The target is a MerR family transcriptional regulator from Pseudomonas aeruginosa.

Target sequence: MKIGELAKLTGLATSRIRFYEASGLIRSQRKANGYRDYAADTVWILELVTGARGAGFSLEEIARLLPSGDGAWQHGELLEGLRRKVAEIEALQRRLEQNKAQLLVAIER

Starting minibinder sequence: SDEEIAAKTALYGLLIRKQNRIARRLLRVLREDPSMKRDARNVFLVLRRYTRQMIRDARAAGNREGYRALMRHLRRLNRIIREIDAM

The two are predicted to dock like this:
């Protein structure tokens, strides 16, 4: 699909899509007519990328979870990366609660 | 381990919710622009392919809860694809 169609299906501005392409998070193939063509998988990848950004993934972390080669990305590797990130967030939540509890004790002294 | 199964089940729920967000957007786009039918259908086929892979993984791991949730979602995707084909 062309970038205009991808923008409609993802709800993203074309400038944002070009940013993700330039960052290596998605890719396109050049058609014989000079236009860039995006695979249908790109819609799912962009949903995961935008969701991962909202969950606190860096662009580098997301890039390591996505394919960089011939456009095939491994489903299991992406899922495992997301699972690891959820666990990191949960650990951070536990540490923040511990820090809060320690501060409350210090205040009461 | 039970901890790993529970974490994977939660991940499947997250991925199902993300696919449902895409599904709602695609169906809205189709109502407004029926010429997008082919592209939208191809996206639903991709979502189905990933869902089928997750189902195989959940079955192999003995993850009954994840398997059932993914099977319900697969049936939903199949209904949507049939609706698109009838448009």
């Amino acid at each position: 699909m062309k970038i205009g169609e991808l923008a409609k299906l993802t709800g993203l501005a074309t400038s944002r899509i070009r940013f993700y392409e330039a960052s290596g998070l998605i890719r396109s193939q050049r058609k014989a007519n000079g236009y860039r063509d995006y695979a249908a998988d790109t819609v799912w990848i962009l949903e995961l990328v935008t969701g991962a950004r909202g969950a606190g993934f860096s662009l580098e972390e997301i890039a390591r979870l996505l394919p960089s080669g011939d456009g095939a990305w491994q489903h299991g590797e992406l899922l495992e990366g997301l699972r690891r990130k959820v666990a990191e967030i949960e650990a951070l939540q536990r540490r923040l609660e511990q820090n809060k509890a320690q501060l409350l004790v210090a205040i009461e002294r | 381990s039970d901890e790993e199964i529970a974490a994977k089940t939660a991940l499947y729920g997250l991925l199902i919710r993300k696919q449902n967000r895409i599904a709602r957007r695609l169906l809205r786009v189709l109502r407004e622009d029926p010429s997008m039918k082919r592209d939208a259908r191809n996206v639903f086929l991709v979502l189905r392919r990933y869902t089928r892979q997750m189902i195989r993984d959940a079955r192999a791991a003995g993850n009954r809860e994840g398997y059932r949730a993914l099977m319900r979602h697969l049936r939903r995707l199949n209904r949507i694809i049939r609706e698109i084909d009838a448009m």

All structures and outcomes here are computed predictions rather than measurements, and real binding may differ.

## Round 1: Arg25 and Leu26

Lysine in place of the binder's Arg25, together with methionine in place of Leu26, is predicted to impair binding. In the parent sequence, these neighbours on helix 1 both rest against the target's Leu9, and Arg25 also covers Thr10 and Gly11. The variant cannot be placed reliably on the target, so its contacts are unknown, and neither mutation can be blamed alone. The starting design remains the parent sequence.

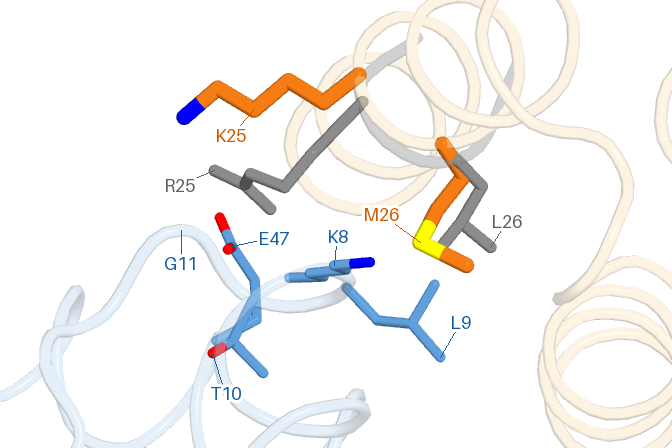
Lysine in place of Arg25 and methionine in place of Leu26, overlaid on the parent pose, with old side chains gray, new ones orange and target residues, including Leu9, Thr10 and Gly11, blue. Dashes in these pictures mark polar contacts in a single prediction; the text goes by what most predictions agree on, which may be fewer bonds.

## Round 2: Ala7

Serine in place of Ala7 on the binder's first helix is expected to reduce affinity. The alanine only grazes the target's Arg83, and no dependable binding geometry emerges for the serine variant. Serine favors helices less than alanine does, which might matter, but so faint a contact does not explain the result. Alanine stays.

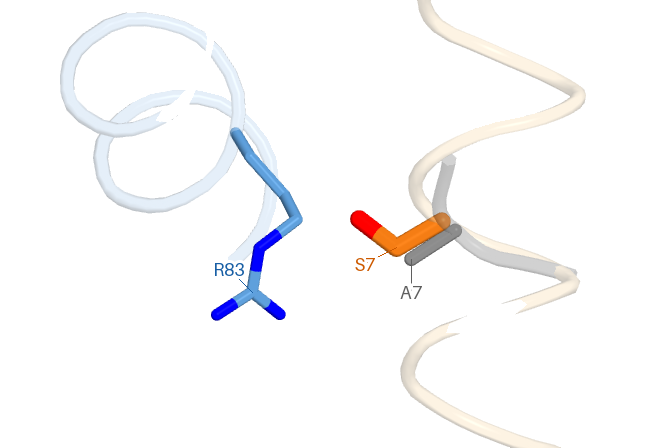
Serine in place of Ala7, overlaid on the parent pose beside the target's Arg83.

## Round 3: Arg25

Glutamine in place of the binder's Arg25 is predicted to be harmful. Arginine lies along the target's Leu9, Thr10 and Gly11, where a helix runs into a loop; with glutamine, the binder's position becomes uncertain. A shorter, uncharged side chain may cover this helix end less well, and the mutation is dropped.

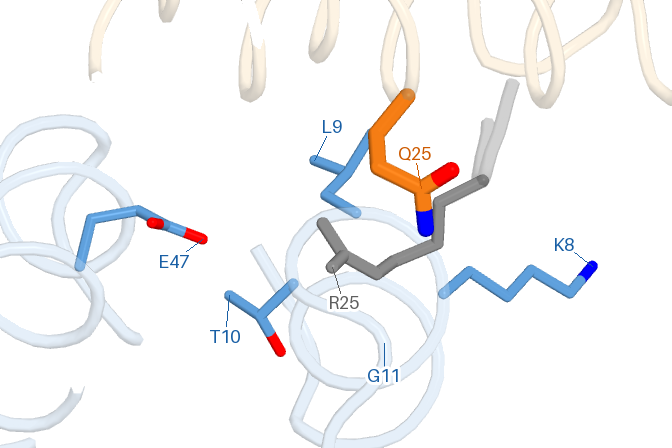
Glutamine in place of Arg25, with the target's Leu9, Thr10 and Gly11.

## Round 4: Gln19

With arginine in place of Gln19 on binder helix 1, the prediction is impaired binding. Glutamine sits against the target's Trp44, whereas the variant has no well-defined placement. Arginine can stack on aromatic rings, but its extra length and charge may fit poorly on a helix already rich in positive residues. The parent sequence is unchanged.

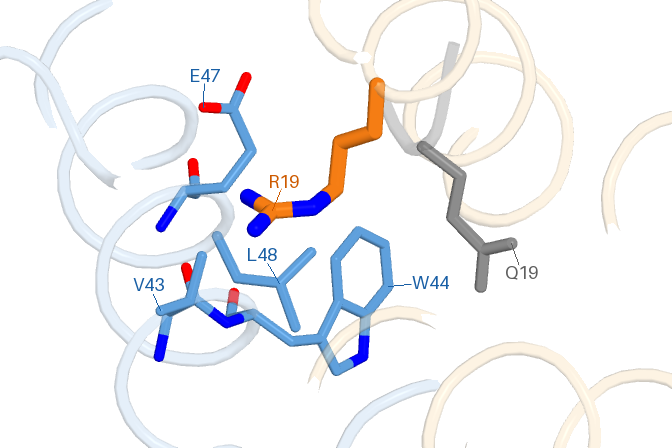
Arginine in place of Gln19, superimposed on the parent pose near the target's Val43, Trp44, Glu47 and Leu48.

## Round 5: Gln19

Threonine in place of the binder's Gln19 is expected to reduce affinity. Whether the contact with the target's Trp44 survives is unclear, because the modelled complex is unreliable. Threonine is short and branches next to the backbone, so it may reach the ring poorly or strain the helix. Glutamine, preferred over both a longer and a shorter residue, is retained.

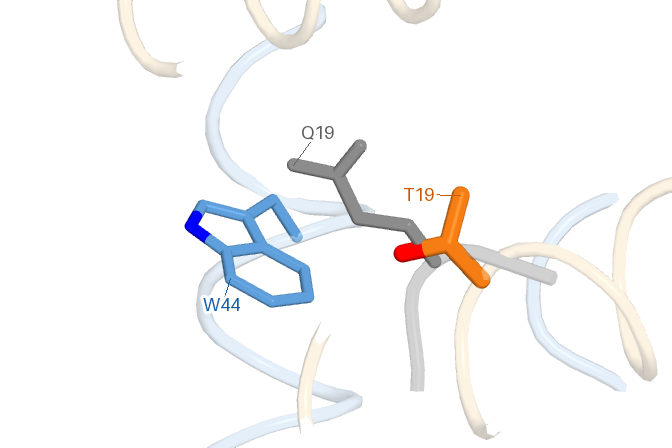
Threonine in place of Gln19, overlaid on the parent pose beside the target's Trp44.

## Round 6: Leu11 and Leu26

This round puts valine in place of Leu11 and asparagine in place of Leu26, a pair predicted to be harmful. The binder's Leu11 nestles against the target's Leu79, Leu82 and Arg83, while Leu26, farther along helix 1, meets the target's Leu9. The new contacts cannot be assigned. Both mutations remove hydrophobic surface, a plausible cost, though their shares are unknown. Neither is kept.

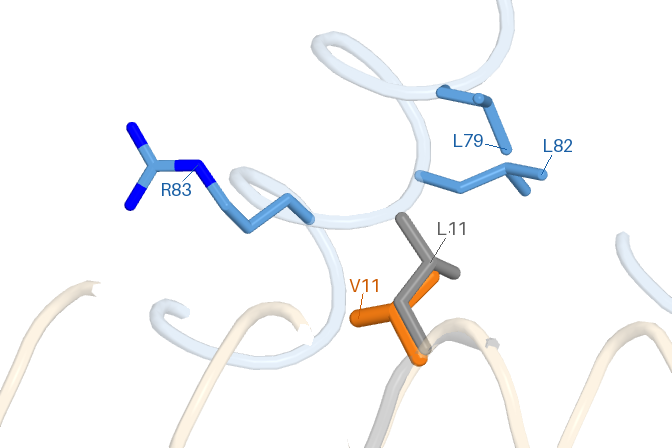
Valine in place of Leu11, shown on the parent pose with the target's Leu79, Leu82 and Arg83.

## Round 7: Lys18 and Arg25

Combining isoleucine in place of Lys18 with lysine in place of Arg25 is predicted to impair binding. On binder helix 1, Lys18 lies across the target's Trp44 and Glu47, and Arg25 spans its Leu9 to Gly11. The variant finds no convincing placement. Isoleucine cannot offer both a long carbon chain to the ring and a positive charge near the acid, but the other mutation could equally be responsible. Both are discarded.

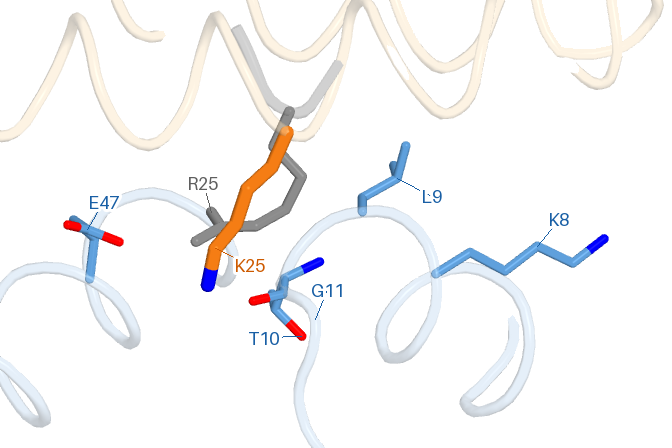
Lysine in place of Arg25, overlaid on the parent pose near the target's Leu9, Thr10, Gly11 and Glu47.

## Round 8: Asn42

Tryptophan in place of Asn42, on the binder's second helix, is expected to reduce affinity. Asparagine just brushes the target's Ala40, and the prediction does not establish where the tryptophan variant would sit. The large ring may be hard to accommodate at this edge, though the contacts offer no clear explanation. Asn42 stays.

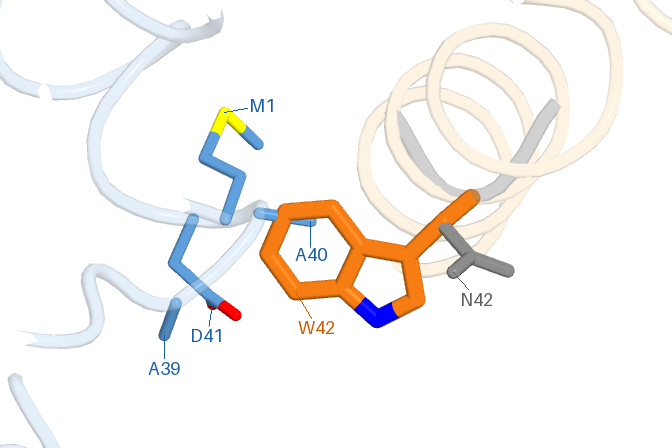
Tryptophan in place of Asn42, superimposed on the parent pose with the target's Met1, Ala39, Ala40 and Asp41.

## Round 9: Leu15

Putting alanine in place of the binder's Leu15 is predicted to be harmful. From the middle of helix 1, leucine bridges the target's Trp44 and Leu79; without it, the arrangement of the complex is uncertain. A lone methyl group probably cannot fill the space between those hydrophobic side chains. The parent sequence keeps its leucine.

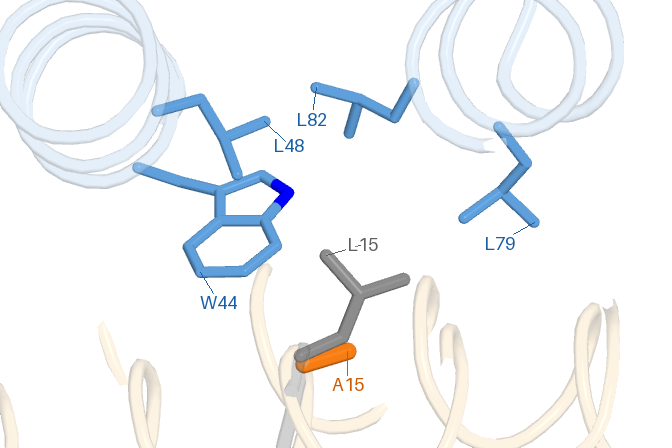
Alanine in place of Leu15, shown on the parent pose among the target's Trp44, Leu48, Leu79 and Leu82.

## Round 10: Met36

Asparagine in place of Met36 is predicted to impair binding. Near the start of binder helix 2, methionine leans on the target's Glu5 and Leu9, while the variant yields no trustworthy contacts. The shorter, polar amide is probably a poorer cover for Leu9 than a flexible, nonpolar chain, and it is not adopted.

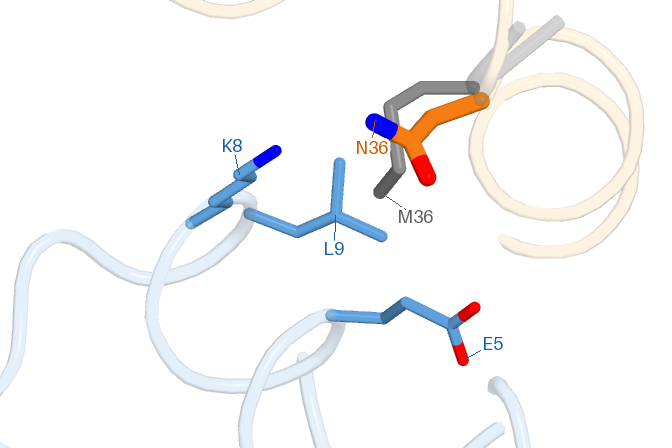
Asparagine in place of Met36, overlaid on the parent pose beside the target's Glu5, Lys8 and Leu9.

## Round 11: Ala7 and Leu26

Together, aspartate in place of Ala7 and isoleucine in place of Leu26 are expected to reduce affinity. The binder's Ala7 lightly touches the target's Arg83, and its Leu26 presses on the target's Leu9. Aspartate could in principle pair with the arginine, but the variant is too poorly placed to tell. Either its weak helix preference or the different branching of isoleucine might be the cost. Neither mutation goes forward.

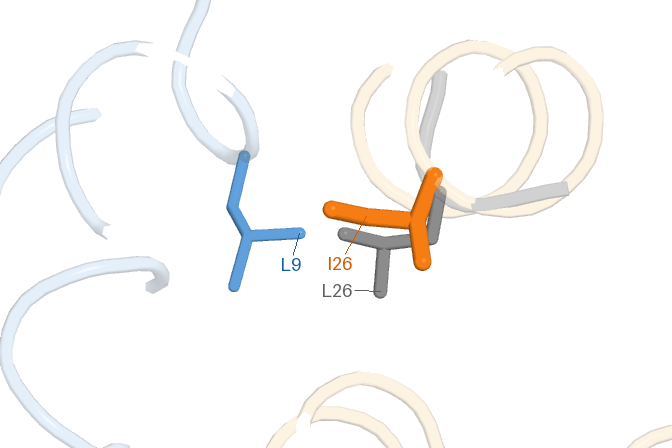
Isoleucine in place of Leu26, superimposed on the parent pose next to the target's Leu9.

## Round 12: Gln19 and Arg25

Tryptophan in place of Gln19, paired with glutamate in place of Arg25, is predicted to be harmful. The original binder residues meet the target's Trp44 and its Leu9 to Gly11 stretch, respectively; the variant's interface is unresolved. Added bulk and reversed charge are both possible causes, and this round cannot separate them. The starting design is still the parent sequence.

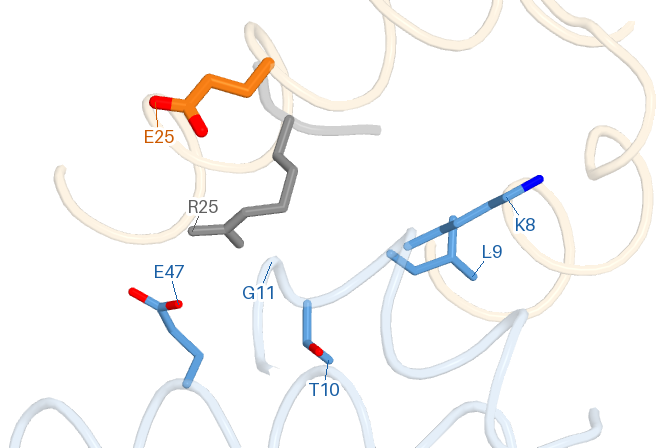
Glutamate in place of Arg25, shown on the parent pose with the target's Leu9, Thr10, Gly11 and Glu47.

## Round 13: Val29

Glutamine in place of the binder's Val29 is expected to enhance affinity greatly. Late in helix 1, it contacts the same target residues as valine, Lys8 and Leu9. Farther away, the binder's Ala7 gains contact with the target's Leu79, and its Leu11 with the target's Leu78.

Glutamine suits a helix better than valine and offers a polar tip near the lysine, which may help seat the whole helix. The local contacts alone do not explain so large a gain. This variant becomes the parent sequence.

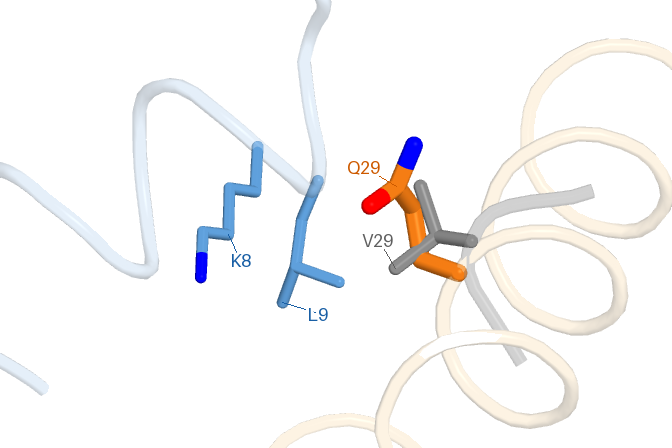
Glutamine in place of Val29, with the target's Lys8 and Leu9.

## Round 14: Tyr50

Leucine in place of Tyr50 is predicted to impair binding severely. In the new parent sequence, this tyrosine on binder helix 2 rests on the target's Trp44, but the leucine variant cannot be positioned with confidence. Leucine's branched shape or lack of a polar end may suit the site poorly. The mutation is rejected.

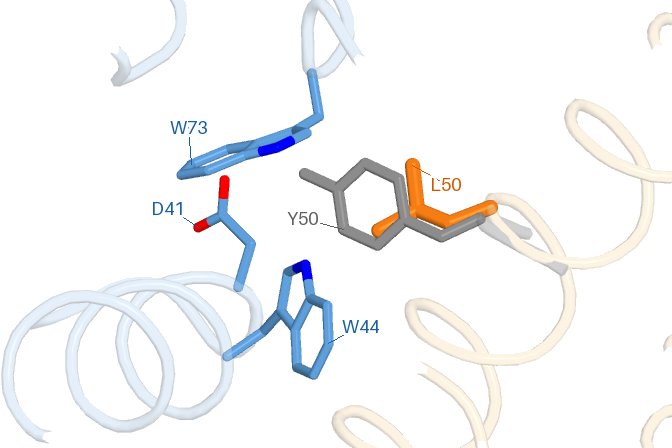
Leucine in place of Tyr50, overlaid on the parent pose near the target's Asp41, Trp44 and Trp73.

## Round 15: Asp39

Asparagine in place of Asp39, on binder helix 2, is predicted to be helpful. Aspartate makes only glancing contact with the target's Met1, Glu5 and Leu9, whereas asparagine forms a hydrogen bond to Glu5. The likely benefit is that a negative charge near another acid gives way to a neutral donor of similar size. Although the binder's Gln29 loses its contact with the target's Leu9, Asn39 joins it in the parent sequence.

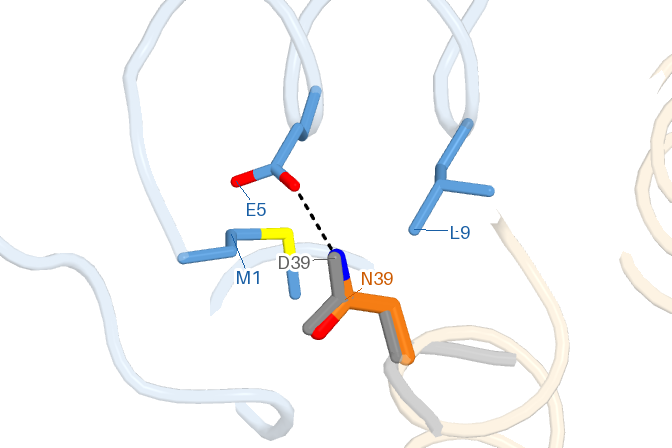
Asparagine in place of Asp39, with the target's Met1, Glu5 and Leu9.

## Round 16: Gln29

Glutamate in place of the binder's Gln29 is expected to reduce affinity sharply. Glutamine lies against the target's Lys8, yet glutamate hardly reaches it despite their opposite charges. The binder also shifts: its Lys8, Leu11 and Lys18 lose contact with the target's Leu79, Leu78 and Trp44, respectively, while Leu11 picks up the target's Ala52. Since the two side chains are nearly the same size, the neutral amide appears to matter. Gln29 stays.

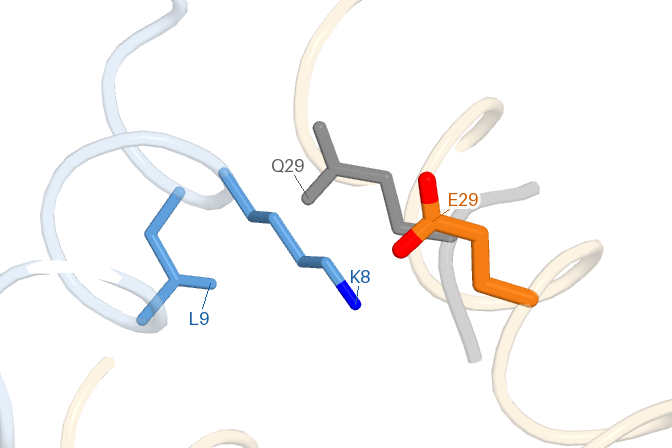
Glutamate in place of Gln29, beside the target's Lys8 and Leu9.

## Round 17: Binder Lys8

Arginine in place of the binder's own Lys8 is predicted to be harmful. Early in helix 1, lysine fits against the target's Leu79, while arginine only skims His75, Gly76 and Leu79. The charge is preserved, so looser packing by the broader side chain is the likelier cause. Lysine is retained.

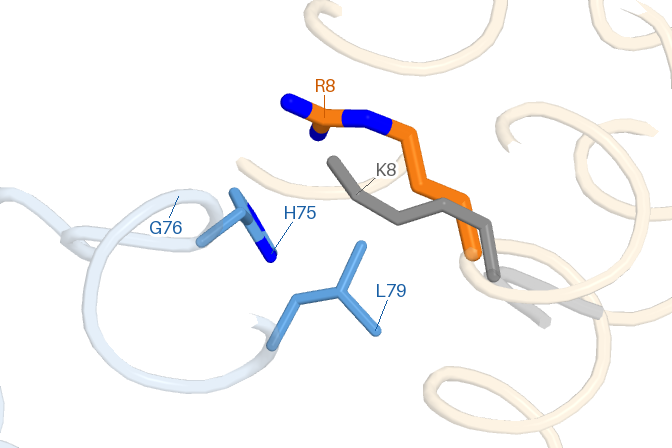
Arginine in place of the binder's Lys8, with the target's His75, Gly76 and Leu79.

## Round 18: Tyr50 and Asp57

Glutamate in place of Tyr50 and glutamate in place of Asp57, both on binder helix 2, are together predicted to improve binding. In the current parent sequence, Tyr50 hydrogen-bonds to the target's Asp41 and touches Trp44 and Trp73; Glu50 keeps only the Trp44 contact. Glu57 preserves aspartate's hydrogen bond to the target's His75 and adds packing against it, perhaps through its extra reach.

Elsewhere, the binder's Lys18 gains contact with the target's Leu48, Gln29 regains the target's Leu9, and Gln53 hydrogen-bonds to the backbone of the target's Trp73. Neither mutation can take the credit alone, and both are carried forward.

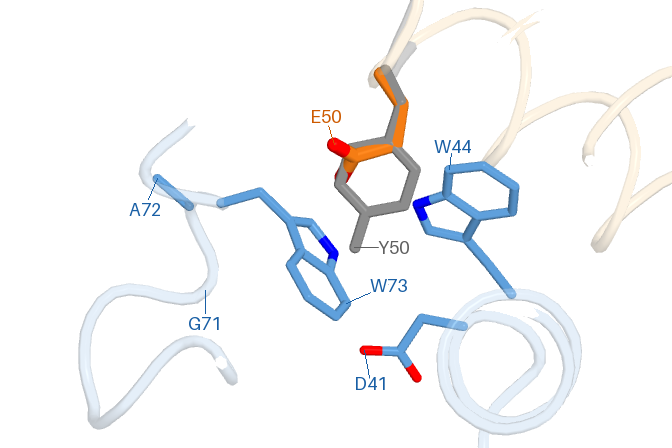
Glutamate in place of Tyr50, with target residues including Asp41, Trp44 and Trp73.

## What the target wants

The best design overall carries Gln29, Asn39, Glu50 and Glu57. Its interface is confidently modelled, and it is predicted to bind far better than the starting design.

Final sequence: SDEEIAAKTALYGLLIRKQNRIARRLLRQLREDPSMKRNARNVFLVLRRETRQMIREARAAGNREGYRALMRHLRRLNRIIREIDAM

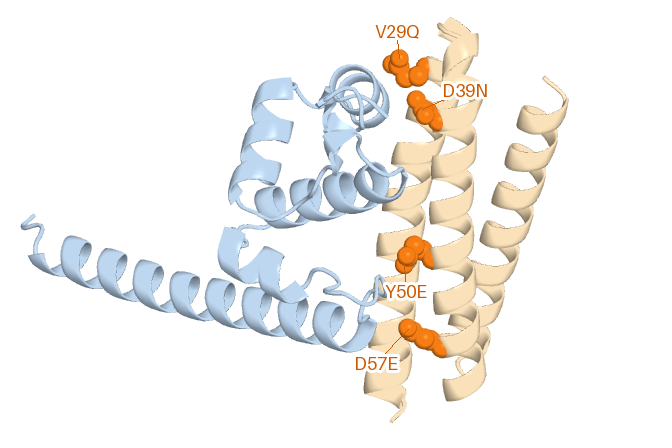
The whole final complex, with the target pale blue, the binder pale orange and side chains that differ from the start as orange spheres.

The predictions favor a binder that surrounds the target's Trp44, here with hydrophobic Leu15, Ile22 and Leu47 and the long polar side chains of Lys18, Gln19 and Glu50. Around the target's Leu9, they favor keeping the binder's Arg25, Leu26 and Met36. Neutral amides give the clearest individual gains: Gln29 beside the target's Lys8, and Asn39 opposite its Glu5.

Near the target's His75 and Leu79, the preferred binder keeps Ala7, Lys8 and Leu11 and adds Glu57, which is supported only in combination with Glu50. Salt bridges from the binder's Glu4 and Arg21 to the target's Arg83 and Glu47 also appear, although their value is untested.

The predictions argue against shortening binder residues 15, 25 or 36, resizing Gln19, and placing acids at 29 or 39. They also disfavor serine at 7, arginine at 8, tryptophan at 42 and leucine at 50, even though position 50 can do without an aromatic ring when glutamate occupies both it and position 57.